# Designing a nanobody against toxin RelG

The target is toxin RelG from unclassified Bacteroidales, possibly one domain of it: MYNVIFSKKAEKMLNKLPNDYYRLIKRHISSLEQNPRPFGYCKLVGSDDKYRIRTGDYRVVYSIKDDVLTVKVIKIDHRSEVYRV

The starting nanobody, numbered sequentially along its chain: QVQLVESGGGLVQAGGSLRLSCAASGSLDTGFVMGWYRQAPGKQRELVAAILIFGRIKYADSVKGRFTLSRDNAKNTVYLQMNSLKPEDTAVYYCNVWDDEDYWGQGTQVTVSS

Predicted structure:
């Protein structure tokens, strides 16, 4: 079972979210405790330990350190047209 | 950019004690993991102890009951109290901070003579 910690940036964004998105994102982040590599995760290009998941209109970027069973949520960004794939 | 200042290594007889310290400074976020790894000659670097959230501490099985990790939050400093030292504890000990990337100290030699 993984521990989840937050960057200052991610925590600030989480506190700004509308209630619906806050609950949805919290649910997805809590599921990372059980499985840090869930369905729909993607590894970020050029990184060994950074990943993302999509939660509605938001993207959650996080990193994993398996040695200490810890996930760090790095940032939560609103999806934009610029990063469409 | 994180700087780590380690101290406390040295030579000690089996059964003895040492206290390592590591102070972290620089661009640290509010969420990070601090701890110690060690590497003996011819072996891979291994986790010794790390402080997790809510003060939970993970220890390697080989050091449980002998080593105690503690933290001074005001100084971003961790201490590794190593008691009942054995020759197999001989290694270079590295301070580690994980803040979405790994930061490592220069290492401090711990040598336990029989």
């Amino acid at each position: 079972m993984y521990n989840v910690i937050f960057s200052k940036k991610a925590e600030k964004m989480l506190n700004k979210l509308p209630n619906d998105y806050y609950r949805l994102i919290k649910r997805h982040i809590s599921s990372l405790e059980q499985n840090p590599r869930p369905f729909g995760y993607c590894k970020l290009v050029g990184s060994d330990d950074k990943y993302r998941i999509r939660t509605g209109d938001y993207r959650v970027v996080y990193s994993i350190k398996d040695d200490v069973l810890t996930v760090k949520v790095i940032k939560i960004d609103h999806r934009s047209e610029v990063y469409r794939v | 950019q994180v700087q780590l200042v380690e101290s406390g290594g040295g030579l000690v007889q089996a059964g003895g004690s040492l206290r390592l310290s590591c102070a972290a400074s620089g661009s640290l976020d509010t969420g990070f993991v601090m701890g110690w790894y060690r590497q003996a000659p011819g072996k891979q670097r291994e986790l010794v102890a790390a402080i997790l959230i809510f003060g939970r501490i993970k220890y390697a099985d080989s050091v449980k009951g002998r080593f105690t990790l503690s933290r001074d939050n005001a100084k971003n400093t961790v201490y590794l109290q190593m008691n009942s030292l054995k020759p197999e504890d001989t290694a270079v000990y590295y301070c580690n901070v994980w803040d979405d990337e790994d930061y490592w100290g220069q290492g401090t030699q711990v040598t336990v003579s029989s």

Every structure and binding effect described here is a computational prediction, not a measurement.

## The three binding loops

What happens when the binder takes F32Y in CDR1 and K58R in CDR2? Predicted affinity holds steady, and the starting design stays. Either ring at 32 only grazes target I5. R58 hydrogen-bonds to the backbone of target D67 and rests against V68 and L69, more contact than lysine made, but without net benefit.

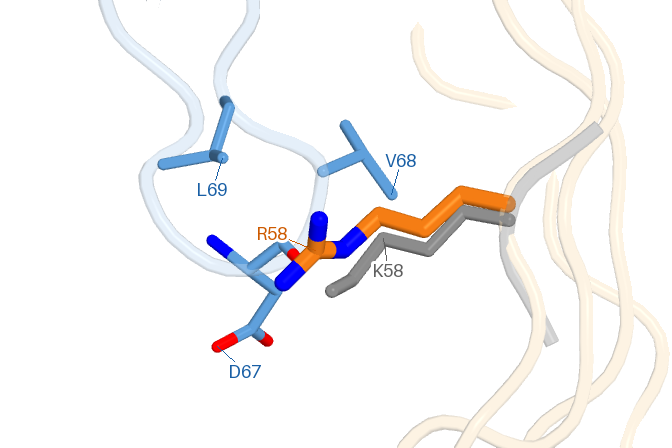
K58R beside target D67, V68 and L69, with the old side chain gray, the new one orange and target residues blue. Throughout, dashed lines are the polar contacts of just the one model drawn; the discussion ignores those that don't recur across predictions.

How does L52W in CDR2 fare with W98Q in CDR3? The pair is predicted to be severely damaging, and no reliable pose emerges. Binder L52 lay against target V68, while W98 covered target S63, I64, K65, T70 and K72. Losing that broad ring or crowding position 52 could each be responsible.

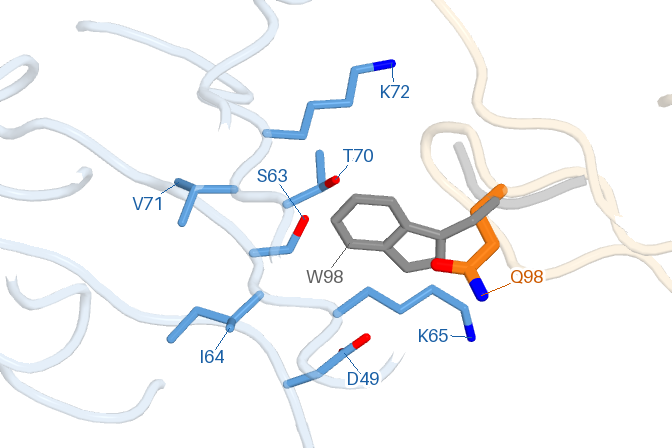
W98Q, laid onto the earlier pose, with target S63, I64, K65, T70 and K72.

What about L52I and W98F at the same positions? Predicted affinity increases, and this becomes the best design so far. Both residues keep their predecessors' contacts. Elsewhere, binder D100 and E101 gain salt bridges to target K72 and K50, and binder K58 bonds to the backbone of target D67. The smaller ring may let the loop settle better, though this variant cannot separate the two mutations.

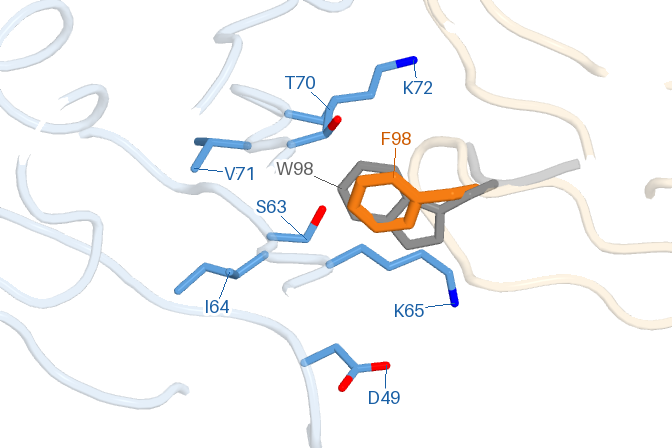
W98F among target S63, I64, K65, T70 and K72.

## CDR1 and CDR3

Can the binder accommodate G31D and D102Y? The modelled interaction gets much weaker, with no dependable pose. The backbone of binder G31 bonded to target K72, and binder D102 formed a salt bridge with target K65, despite lying near the like-charged D49. Aspartate may fit poorly at 31, and tyrosine cannot replace the charge at 102.

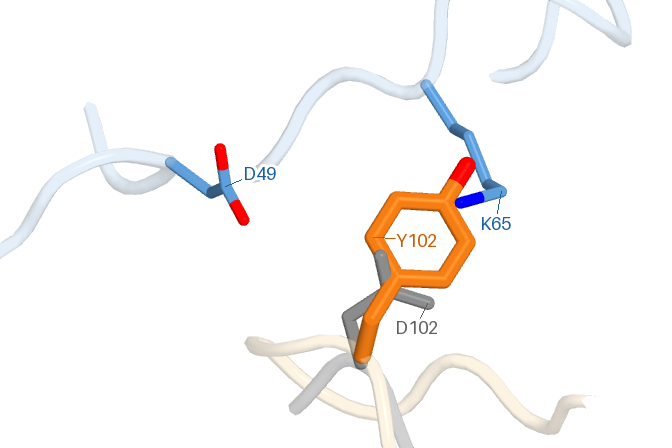
D102Y, laid onto the earlier pose, near target D49 and K65.

What do D29F and N96G do together? Predicted affinity decreases sharply, and the binder's placement becomes uncertain. Binder D29 nestled against target S7 and K8, bonded to the K8 backbone and paired with the charge of K72. Phenylalanine can make neither polar link. Binder N96 only brushed target K65, but glycine there might loosen CDR3.

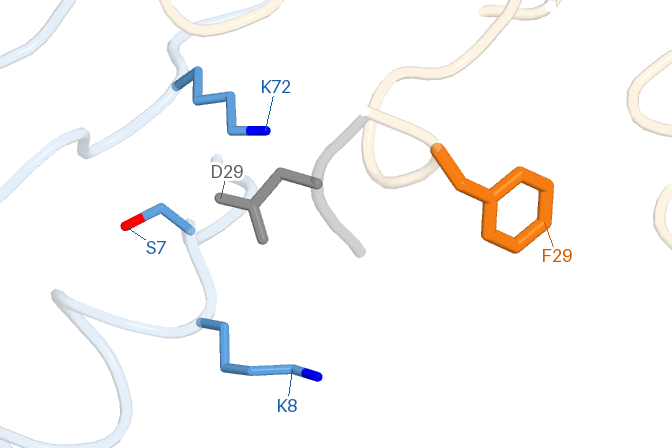
D29F, laid onto the earlier pose, near target S7, K8 and K72.

## CDR2 and the target's first strand

What follows from the more polar I53T and F54N? They are predicted to be advantageous, and both are carried forward. Threonine keeps isoleucine's contact with target I5. Binder F54 had no consistent partner, and N54 just reaches target N3. Removing an unused hydrophobic ring may help, but these small contact changes do not explain the gain.

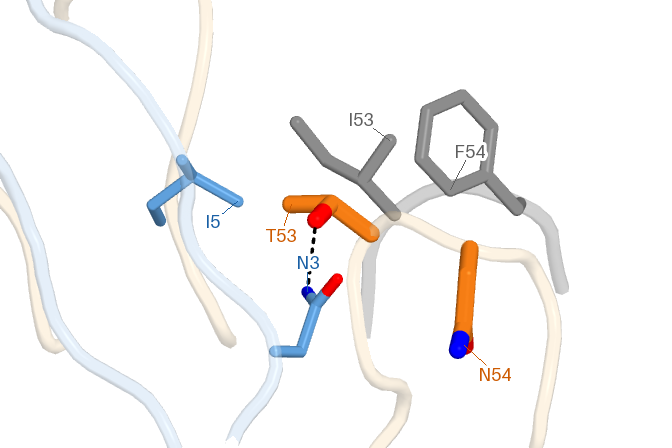
I53T and F54N beside target N3 and I5.

How does the loop respond to T53P? Predicted affinity is essentially unchanged, so threonine stays. Proline also sits against target I5, and binder N96 gains a hydrogen bond to target K65. The threonine hydroxyl therefore seems dispensable.

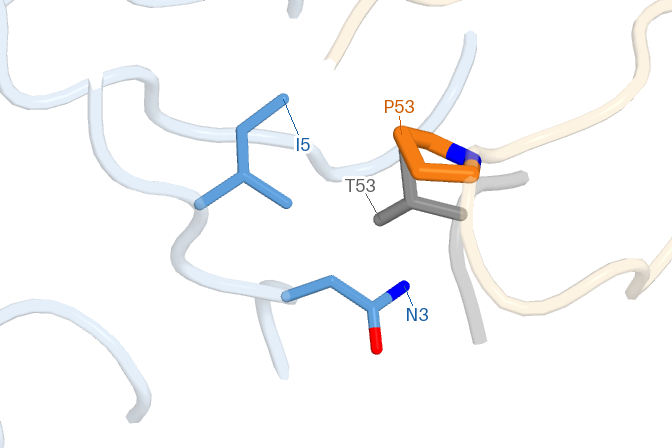
T53P beside target N3 and I5.

## Along CDR1

Is there room for G31A? The mutation is predicted to be tolerated, but is not kept. Alanine preserves the backbone bond to target K72 and adds contact with target I5, while binder R56 bonds to target N3. A methyl group apparently fits without adding much.

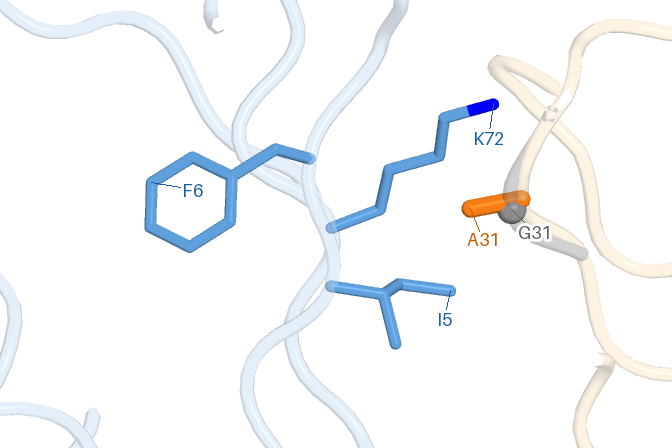
G31A with target I5, F6 and K72.

What does T30V change? The modelled interaction is about as strong as before, and T30 remains. Valine has nearly threonine's shape and leans on target K8 in the same way, suggesting that this contact needs no hydroxyl.

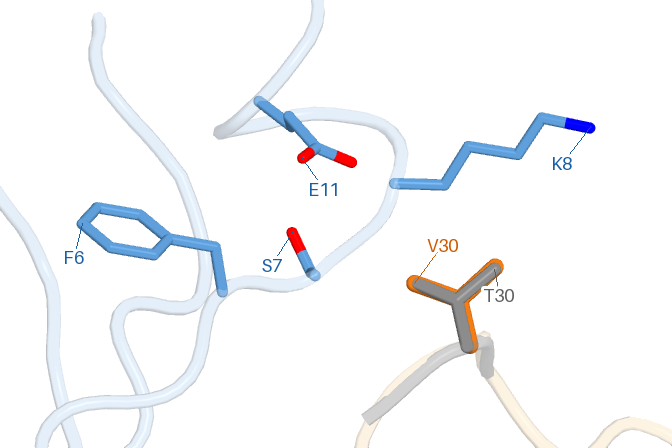
T30V near target F6, S7, K8 and E11.

And V33R, further along the loop? It is predicted to be highly damaging, leaving no trustworthy pose. Binder V33 sat against target T70, between the hydrophobic I5 and V68. A long, charged side chain probably cannot fit where the compact valine did.

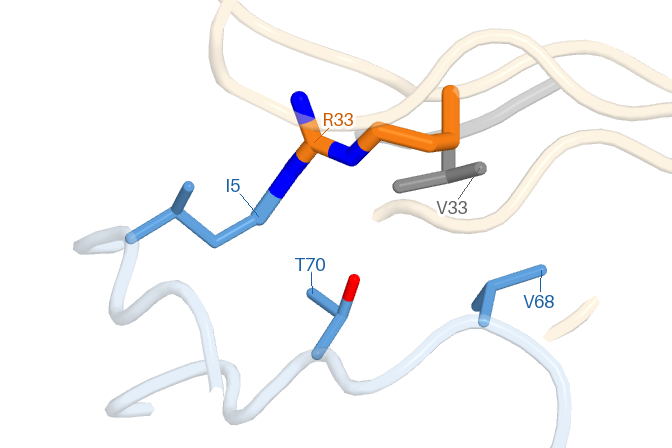
V33R, laid against target I5, V68 and T70.

## Around the target's lysines

What if K58R is paired with D102S? Predicted affinity decreases. R58 keeps the bond to the target D67 backbone and again reaches V68 and L69, but S102 gives up the salt bridge to target K65. Binder F98 loses contact with target I64, T70 and K72, while binder T30, Y37 and I52 find new contacts. Since K58R appeared harmless earlier, the lost charge is the likelier cause.

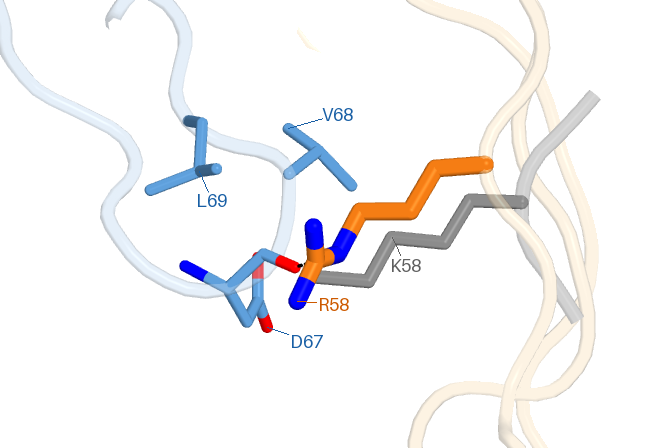
K58R beside target D67, V68 and L69.

How does the hydrophobic swap D100I turn out? The modelled interaction gets stronger, making this the best design so far. By this stage binder D100 only rested against target I74, with no salt bridge. Isoleucine lightly touches target S7, K50, K72 and I74. Such faint contacts explain little, though it may help to remove an unpaired charge from beside a hydrophobic residue.

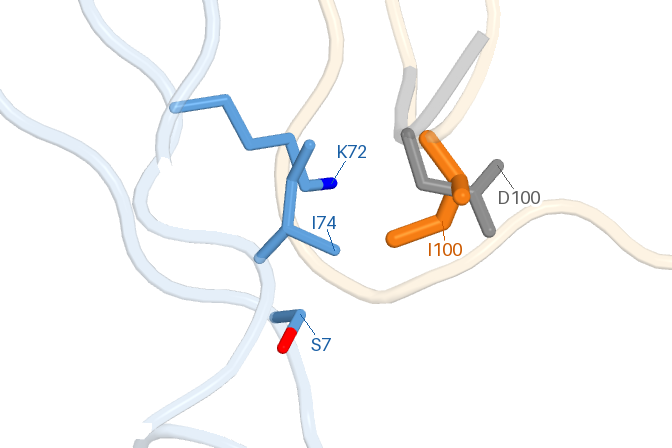
D100I near target S7, K72 and I74.

Does the neighbouring aspartate behave similarly under D99Q? Here predicted affinity decreases steeply. Binder D99 formed a salt bridge with target K72, whereas Q99 offers only a backbone hydrogen bond. Binder T53, K58 and F98 lose their contacts with target I5, D67 and S63, respectively, and new hydrogen bonds elsewhere do not compensate. The charge pair seems to hold the wider interface in position.

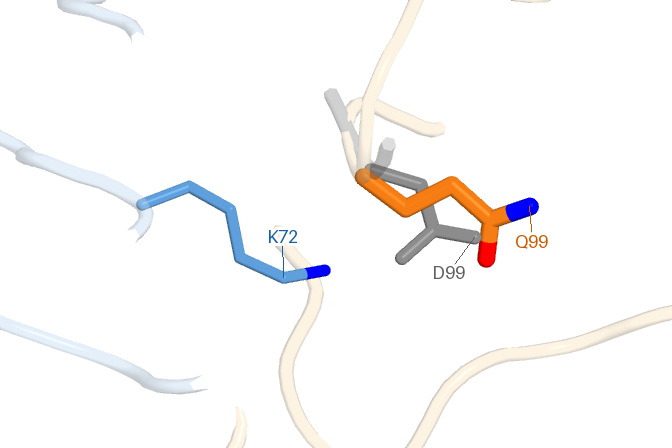
D99Q beside target K72.

## CDR1 at the target's helix

What does the larger side chain of T30I bring? It is predicted to be tolerated without gain, so threonine is retained. Binder T30 touched target K8 and by now also made a backbone bond to target K72. Isoleucine lacks that bond but lies against both S7 and K8, perhaps an even trade.

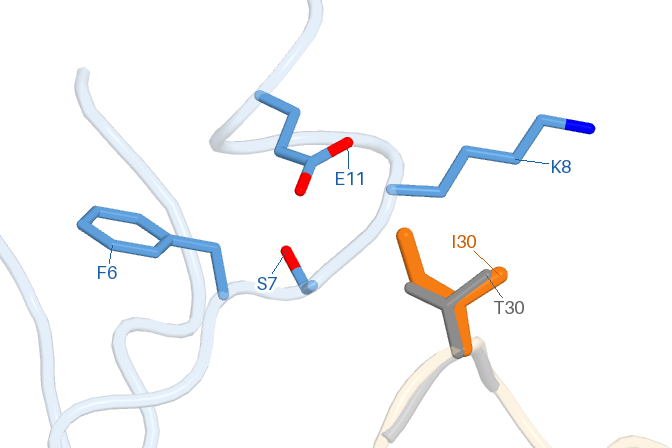
T30I near target F6, S7, K8 and E11.

## CDR3 and the loops beside it

Where do K58E and D99G lead? The modelled interaction becomes far weaker. E58 loses the bond to the backbone of target D67, an acidic residue that may repel it. G99 only skims target S63 and K72, with no salt bridge, and binder T53 leaves target I5. The result echoes D99Q, although K58E may contribute.

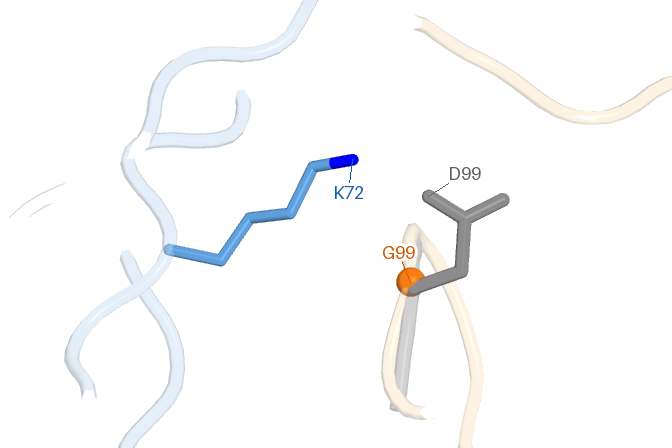
D99G beside target K72.

Can the aliphatic F32L and F98I stand in for two rings? Predicted affinity decreases greatly, and no pose can be assigned with confidence. Binder F32 scarcely met target I5, whereas F98 spanned target S63, I64, K65, T70 and K72. Isoleucine probably cannot cover that patch like a flat ring, but F32 might also support the binder's own loop.

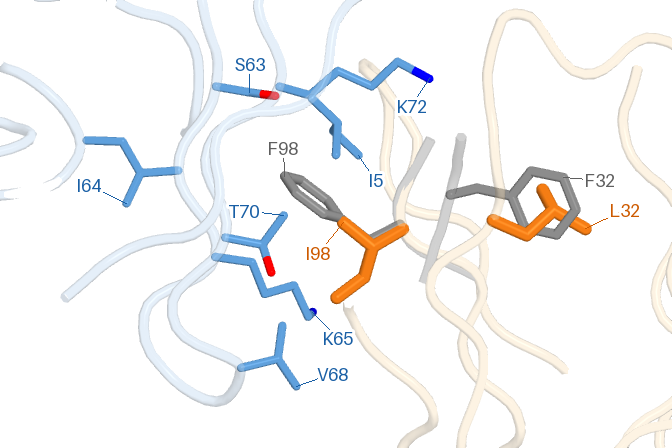
F98I and F32L, laid onto the earlier pose, with target I5, S63, I64, K65, V68, T70 and K72.

What is the effect of I52T with E101D? The combination is predicted to be damaging. Binder I52, which now rested on target N3, becomes a threonine that only grazes N3 and T70, and binder T53 loses target I5. D101 keeps the salt bridge to target K50, and binder I100 adds a backbone bond to it. Looser CDR2 packing is thus the more plausible cause.

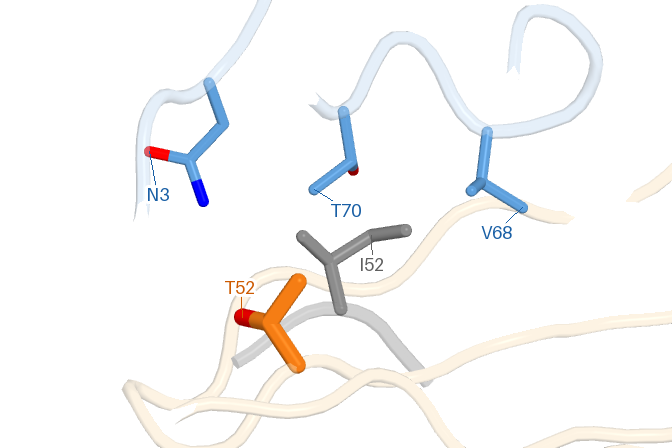
I52T near target N3, V68 and T70.

And when E101D accompanies D99G? Predicted affinity decreases by a wide margin. D101 again pairs with target K50 and avoids the close approach E101 made to target D49, but G99 hardly reaches target S63 and K72. Every variant that removes the charge at 99 shares this large predicted loss.

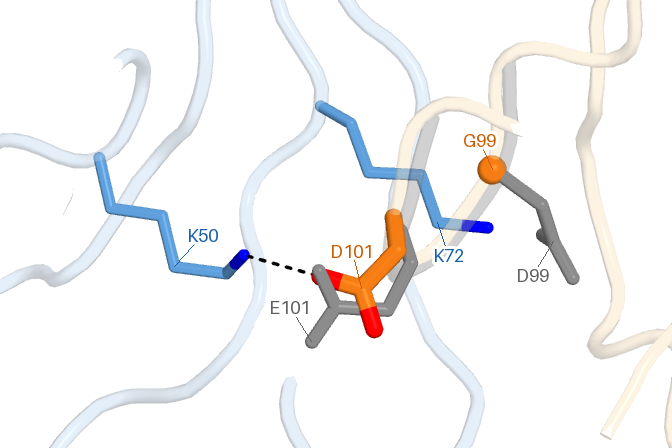
E101D and D99G with target K50 and K72.

What comes of restoring leucine with I52L? The modelled interaction stays about level, so isoleucine is kept. Leucine contacts target V68 instead of N3, binder L47 meets target D67, and binder E101 no longer crowds target D49. This suggests that W98F drove the earlier paired gain, although the surrounding sequence has since changed.

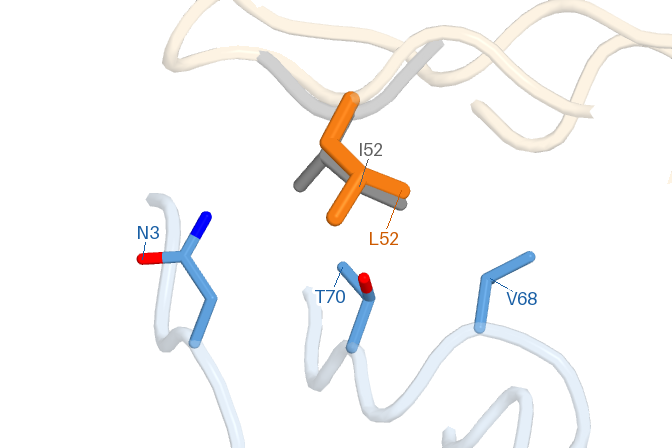
I52L near target N3, V68 and T70.

## The whole interface

The best design overall carries L52I, I53T, F54N, W98F and D100I. It has a confidently modelled interface and far higher predicted affinity than the start.

Its sequence is: QVQLVESGGGLVQAGGSLRLSCAASGSLDTGFVMGWYRQAPGKQRELVAAIITNGRIKYADSVKGRFTLSRDNAKNTVYLQMNSLKPEDTAVYYCNVFDIEDYWGQGTQVTVSS

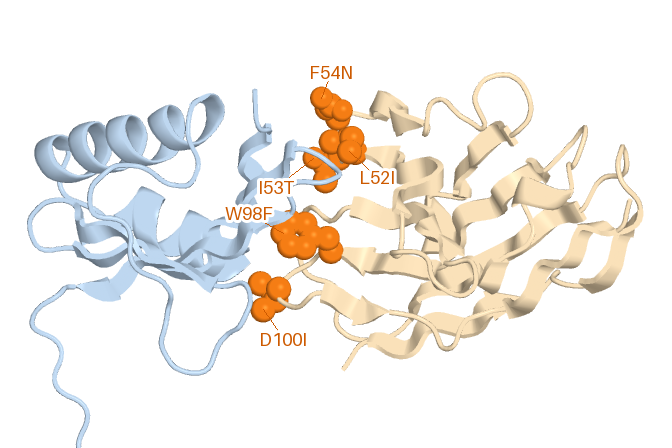
The final complex, with the target pale blue, the binder pale orange and the side chains that differ from the start as orange spheres.

The predictions favor an aromatic ring at binder position 98, preferably phenylalanine, lying across the target strands at S63 to K65, T70 and K72. Around it, acidic binder residues meet target lysines: D99 and D29 with K72, D102 with K65, and E101 with K50. The evidence is clearest for D99, since the others were changed only in pairs. Position 100 does better with isoleucine than aspartate.

At the edges, the models favor a compact valine at binder 33, leucine or isoleucine at 52, and the polar pair T53 and N54, with binder Y37 and K58 bonding to target D67. Positions 30, 31 and 53 accept modest changes. They argue against removing the paired negative charges, placing arginine at 33, or giving up the ring at 98.